Researcher: What stands out on this target is an arginine on a helix, a positive charge with an aspartate three residues further on. The target is a LysR family transcriptional regulator from an unclassified Spirochaetota, possibly one domain of it, and the binder is a nanobody. Here are the two sequences.

Target: MADKSTKGKGTPQVRLHLWIEDEKGVFFGPGRFELLRLIDSLGSLKLAAEKMGISYRAAWGKIKKTEEVVGKELLHKENNKEGYKLTESGILFMKEFKKFYDDVADYASKRAVTMVERLKRPV

Starting nanobody: QVQLVESGGGLVQPGGRLRLSCAASGFTVSDVSMQWYRQSPGTERELVAAISSIFGITDYGDSVKGRFTISRDNAKTTVYLEMNSLKPEDTATYYCSALIGTRRYWGRGTQVTVSS

How does the nanobody meet that arginine?

Modeller: The arginine is the target's R37, and the binder's D59, in CDR2, forms a salt bridge with it. Around that pair, the binder's S33 and S53 hydrogen-bond to the target's D40, and F55 lies against F33, M94, K95 and K98. In CDR3, R104 pairs with the target's E78. Numbering runs sequentially along each chain, not by an antibody scheme. Each effect I give rests on a structure prediction model's judgement of the interface, and the contacts are modelled too; nothing is measured.

Researcher: The first round pairs A50P in CDR2 with G101L in CDR3. A50 rests on the target's L42, and G101 only grazes K85. Can I order the pair without worrying about losing binding?

Modeller: No, binding likely drops, and by a lot, so the baseline stays. The model settles on no reliable pose, so there are no new contacts to read. Proline stiffens the backbone, which may disturb CDR2, but the two replacements aren't separated.

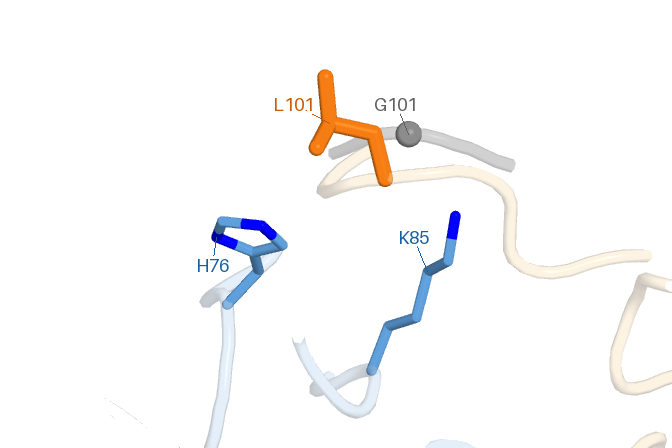
G101L laid onto the earlier design's pose, with the old side chain in gray, the new one in orange and the target's H76 and K85 in blue. These views use one predicted model apiece and draw its polar contacts as dashes; some don't hold up in repeat predictions, and the text doesn't count them.

Researcher: Next is I54F, alone. I54, in CDR2, sits against the target's I91 and M94. Tell me plainly whether it helps or harms the binder's binding.

Modeller: Harms, and severely, by the prediction. The baseline is unchanged. No dependable placement emerges for F54. Both side chains are hydrophobic, so size is the likelier problem: the phenyl ring is bulkier than isoleucine.

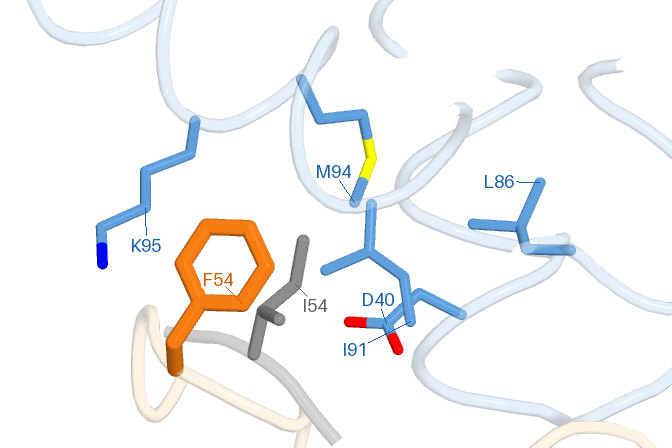
I54F beside the target's D40, L86, I91, M94 and K95.

Researcher: This round joins S53Y and G101W. S53 hydrogen-bonds to the target's D40 through both its backbone and its side chain, while G101 just grazes K85. Estimate whether the pair improves, impairs, or maintains binding.

Modeller: It likely impairs binding, clearly though less drastically than the earlier rounds, and the baseline holds. Y53 keeps the backbone hydrogen bond to the target's D40 and reaches I91, but the side-chain bond is gone. W101 makes only slight contact with H76 and K85. Elsewhere, the binder's R104 loses its salt bridge with E78. That lost charge pairing may explain part of the drop, though neither replacement can be blamed alone.

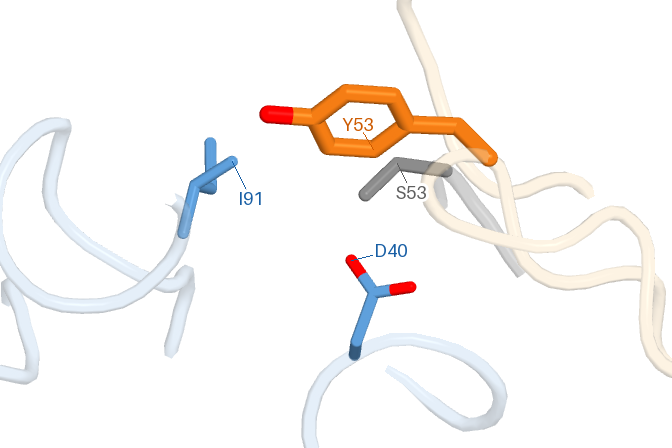
S53Y beside the target's D40 and I91.

Researcher: Now three together: S33Q, S53K and D59Y. S33's side chain bonds to the backbone of the target's D40, S53 bonds to D40 as before, and D59 holds R37 and also hydrogen-bonds to S41. Please excuse the basic question, but what does this do to affinity for the target?

Modeller: It reduces it sharply, as predicted, and the baseline remains. The new side chains have no trustworthy pose. Tyrosine carries no negative charge to offer the target's R37, a plausible cost, but three changes at once leave the blame shared.

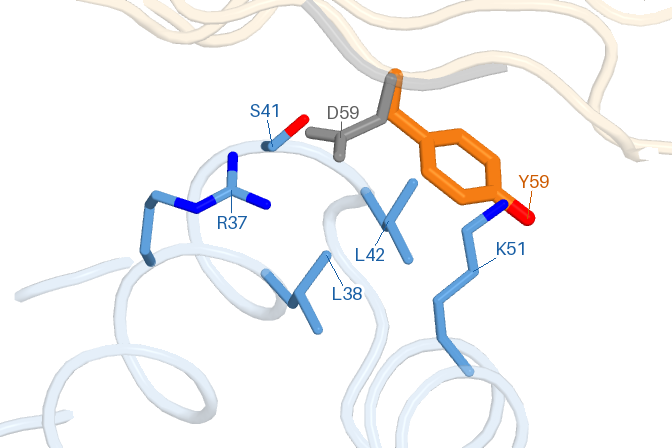
D59Y laid onto the earlier design's pose, near the target's R37, L38, S41, L42 and K51.

Researcher: Q35Y in CDR1 comes with F55L in CDR2. Q35's side chain bonds to the backbone of the target's S41 and rests on L42; F55 covers F33, M94, K95 and K98. Can I order both without worrying about losing binding?

Modeller: No, binding likely drops by a wide margin, and the baseline stays put. The modelled interface is too uncertain to read. Leucine is smaller than phenylalanine and not aromatic, so it may cover that patch less well, but Q35Y could be equally responsible.

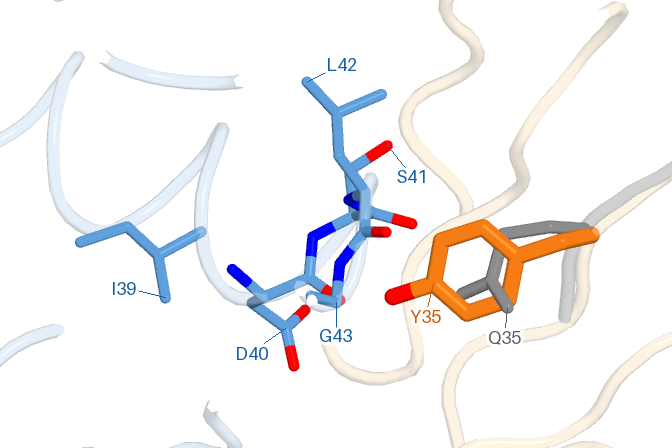
Q35Y laid onto the earlier design's pose, near the target's I39, D40, S41, L42 and G43.

Researcher: D59Q by itself, then. D59 has the salt bridge with the target's R37 and the hydrogen bond to S41. Tell me plainly whether it helps or harms the binder's binding.

Modeller: Harms, with a large predicted loss; the baseline is kept. Q59 gets no confident placement. Glutamine is polar but neutral, so the likely cost is the charge pairing with R37. With only one replacement made, the loss belongs to position 59.

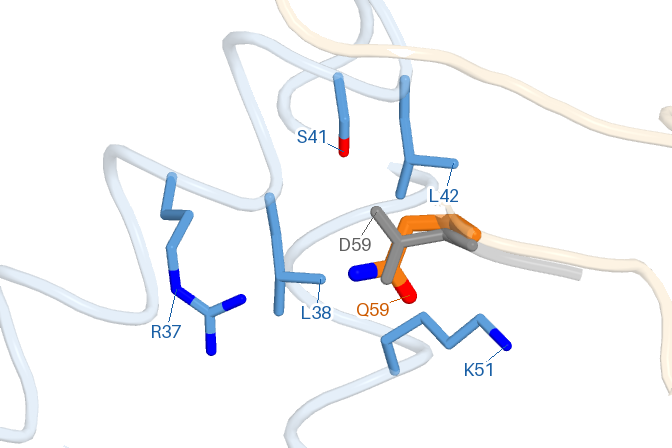
D59Q beside the target's R37, L38, S41, L42 and K51.

Researcher: The same position again, as D59S, with I57V alongside. I57 also sits against the target's R37. Estimate whether the pair improves, impairs, or maintains binding.

Modeller: It likely impairs binding, again heavily, so the baseline carries over. The model offers no firm pose. Serine, too, lacks the charge to pair with R37, which fits the D59Q result; what I57V contributes is unknown.

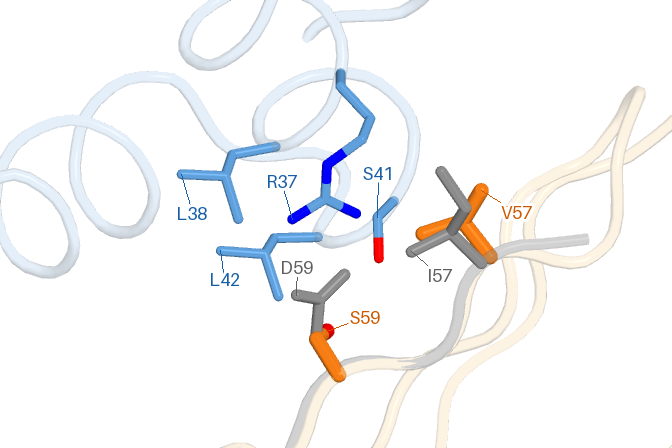
D59S and I57V laid onto the earlier design's pose, near the target's R37, L38, S41 and L42.

Researcher: On to CDR3, with L99V and G101K. L99 rests on the target's E78, Y84 and K85, and G101 grazes K85. What does this pair do to affinity for the target?

Modeller: It raises it, by the prediction, and the pair becomes the baseline. V99 now meets only K85, while K101 lies near the target's E78 and E88. The binder's T102 gives up its bonds to N79 for one to E78, and also contacts H76 and K85. A positive lysine near two acids is a reasonable explanation, though the replacements aren't tested apart.

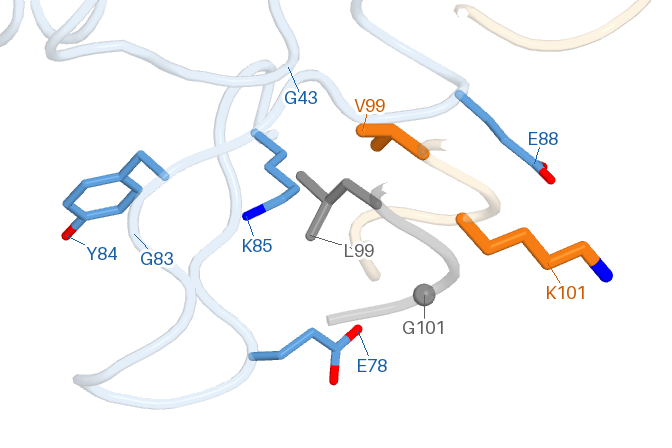
L99V and G101K beside the target's G43, E78, G83, Y84, K85 and E88.

Researcher: From that baseline, take S33D with R103K. S33 bonds to the backbone of the target's D40 and touches S41; R103, in CDR3, lies on E78. Can I order them without worrying about losing binding?

Modeller: No, binding likely drops a long way, and the baseline is untouched. Neither new side chain is placed with confidence. An aspartate at 33 would put a negative charge near the target's own D40, a likely source of repulsion, but R103K is a second suspect.

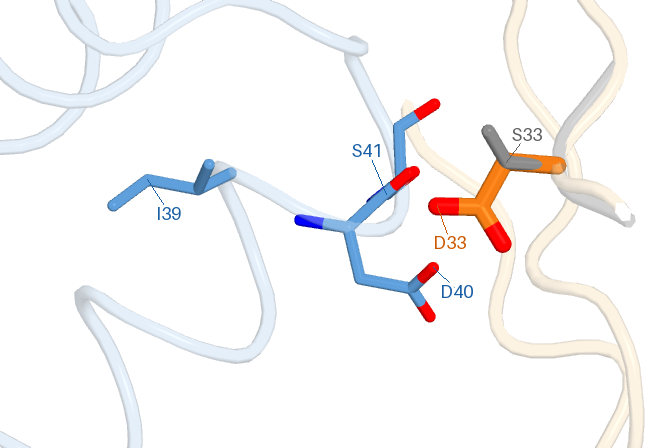
S33D laid onto the earlier design's pose, near the target's I39, D40 and S41.

Researcher: Three replacements now: S52L, V99I and T102R. S52 touches the target's S41, V99 rests on K85, and T102 hydrogen-bonds to E78 while contacting H76, K85 and T87. Tell me plainly whether they help or harm the binder's binding.

Modeller: Harm, and strongly, in the model's estimate. The baseline doesn't move. No usable pose comes back. All three side chains grow, so crowding is a fair guess, but nothing shows which one matters most.

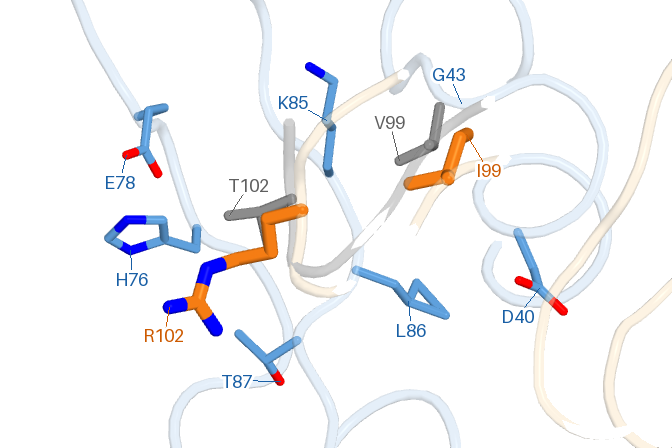
T102R and V99I beside the target's D40, G43, H76, E78, K85, L86 and T87.

Researcher: S52G alone removes the side chain that touches the target's S41. Estimate whether it improves, impairs, or maintains binding.

Modeller: It likely improves binding, and S52G joins the baseline. G52 only grazes the target's D40 and S41. Meanwhile the binder's D31 gains a salt bridge with K95, T102 gains contact with E78, and R104 loses a backbone bond to E82. The new charge pairing may account for the gain.

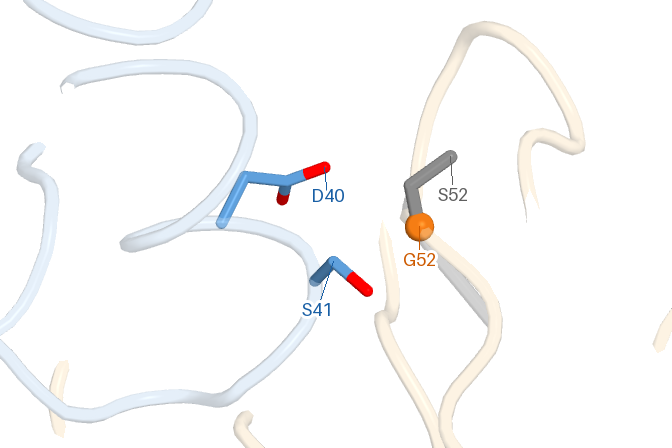
S52G beside the target's D40 and S41.

Researcher: Next, M34N, I54S and R104I together. M34 grazes the target's S41, and I54 now lies on I91, M94 and K95. R104's side chain bonds to the backbone of L42 and G43 but sits close to K85. What does this set do to affinity for the target?

Modeller: It raises it, as modelled, and all three enter the baseline. N34 still grazes S41, and S54 keeps only K95. I104 rests on the target's E82 and K85, with a backbone hydrogen bond to E82, and the binder's R103 gains a salt bridge with E82. Removing R104's positive charge from beside K85 probably eases repulsion, but the set isn't split, so the credit stays shared.

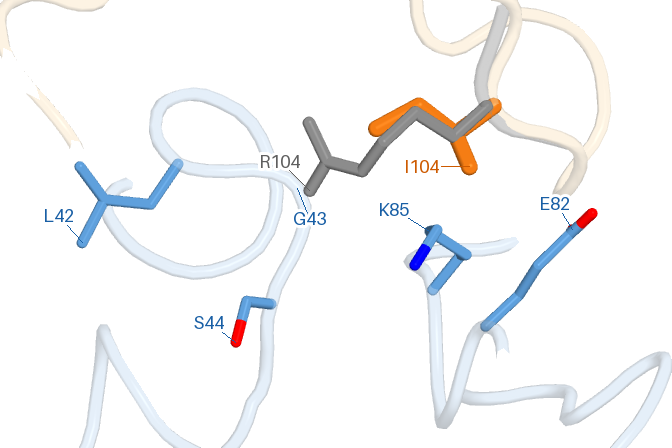
R104I beside the target's L42, G43, S44, E82 and K85.

Researcher: I57M is a single replacement at the residue resting on the target's R37. Can I order it without worrying about losing binding?

Modeller: No, binding likely drops, and far, so the baseline stands. M57 still rests on R37, and A50 even gains contact with S41, but the binder's R103 loses its salt bridge with E82. That loss may contribute; the contacts don't fully explain so large a fall.

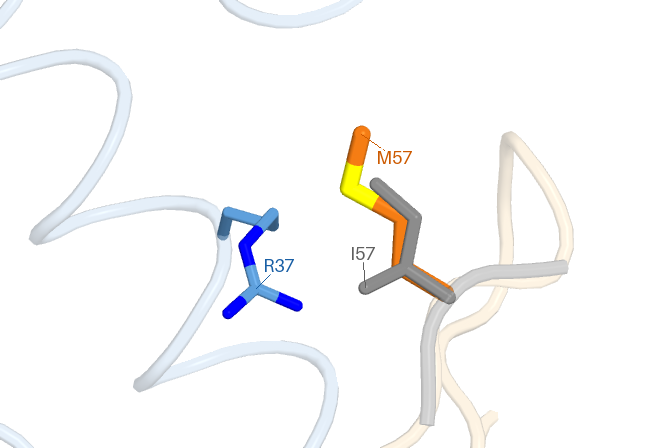
I57M beside the target's R37.

Researcher: Consider S33E, N34S and F55Y together. S33 bonds to the backbone of the target's D40, N34 grazes S41, and F55 covers F33, M94, K95 and K98. Tell me plainly whether they help or harm the binder's binding.

Modeller: Harm, with a large predicted loss, leaving the baseline alone. The interface can't be modelled with confidence. Glutamate, like aspartate, would bring negative charge near the target's D40, though the other two replacements may share the blame.

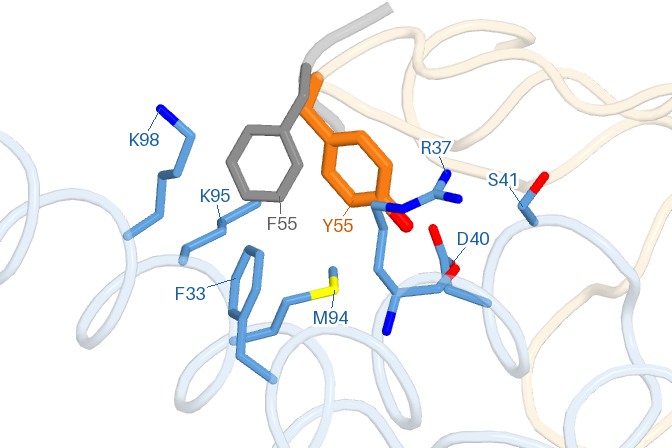
F55Y laid onto the earlier design's pose, near the target's F33, R37, D40, S41, M94, K95 and K98.

Researcher: Then S33D without companions, at the same serine bonded to the target's D40 backbone. Estimate whether it improves, impairs, or maintains binding.

Modeller: It likely impairs binding, once more by a wide margin, and the baseline persists. D33 has no reliable pose. This isolates the replacement: the acid alone is enough for a large predicted loss, consistent with repulsion from D40.

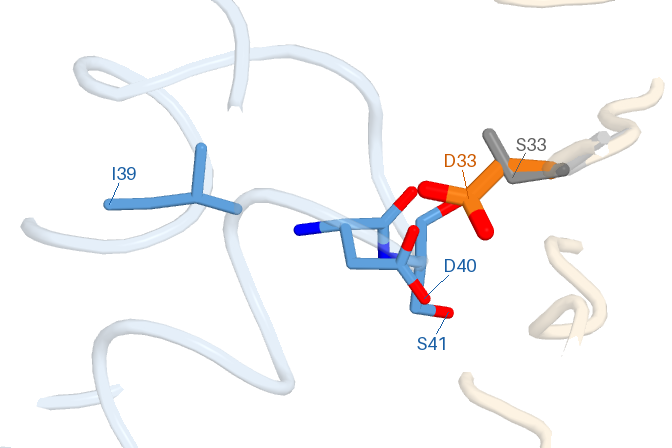
S33D laid onto the earlier design's pose, near the target's I39, D40 and S41.

Researcher: K101R swaps one positive side chain for another, where K101 grazes the target's E78 and E88. What does it do to affinity for the target?

Modeller: It leaves it about the same, by the prediction, so K101 stays in the baseline. R101 forms a salt bridge with the target's E88, yet no net gain follows. Both residues carry the positive charge, which may be what counts here.

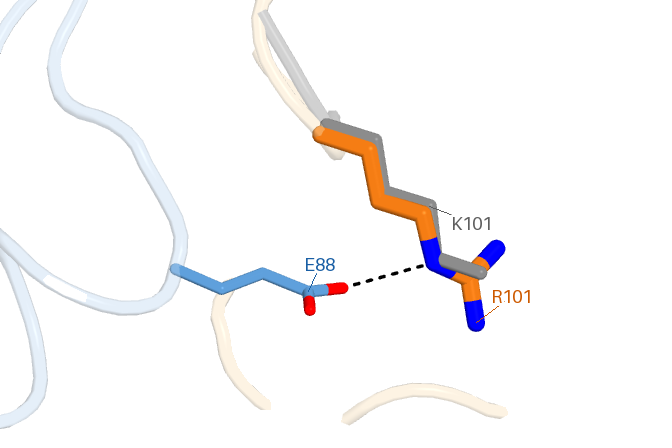
K101R beside the target's E88.

Researcher: This round combines S53G, F55P and R103K. S53 bonds to the target's D40 through backbone and side chain, F55 covers F33, M94, K95 and K98, and R103 pairs with E82 and touches E78. Can I order them without worrying about losing binding?

Modeller: No, binding likely drops severely, and the baseline is retained. No pose is firm enough to interpret. Glycine has no side chain to bond with D40 and proline no aromatic ring for the F55 patch; either could hurt, and the round can't say which.

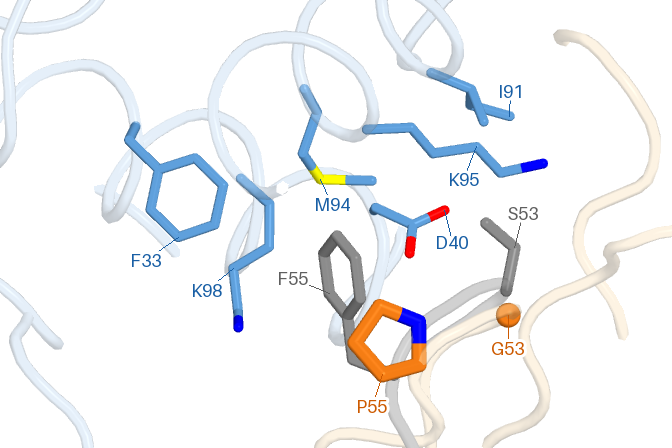
F55P and S53G laid onto the earlier design's pose, near the target's F33, D40, I91, M94, K95 and K98.

Researcher: So which design is the overall best?

Modeller: The baseline as it now stands, with L99V, G101K, S52G, M34N, I54S and R104I. It is predicted to be far better than the starting nanobody.

Final nanobody: QVQLVESGGGLVQPGGRLRLSCAASGFTVSDVSNQWYRQSPGTERELVAAIGSSFGITDYGDSVKGRFTISRDNAKTTVYLEMNSLKPEDTATYYCSAVIKTRIYWGRGTQVTVSS

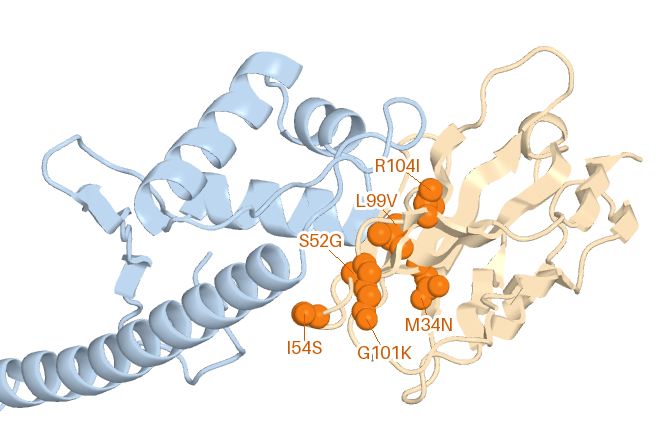
The whole final complex, with the target in pale blue, the binder in pale orange and the side chains that differ from the start as orange spheres.

Researcher: What does this target want from a binder?

Modeller: The predictions favor an acid at 59 to meet the target's R37: D59Q alone loses heavily, and the other neutral choices also lose in company. At 33 they favor a small, uncharged serine beside D40. Avoid an acid there, since S33D fails alone. Keep I57, because even methionine costs a lot.

At 52, glycine beats serine on its own. At 54, avoid phenylalanine; serine does well, but only as part of a set. S53 and F55 look worth keeping, as the D40 bonds and the aromatic cover over F33, M94, K95 and K98, though every replacement there came with others.

In CDR3, a positive residue at 101 suits the acids E78 and E88, and lysine and arginine come out about equal. R103 pairs with E82, and isoleucine at 104 avoids placing a positive charge beside K85. Those last two rest on combined rounds, so hold them more loosely.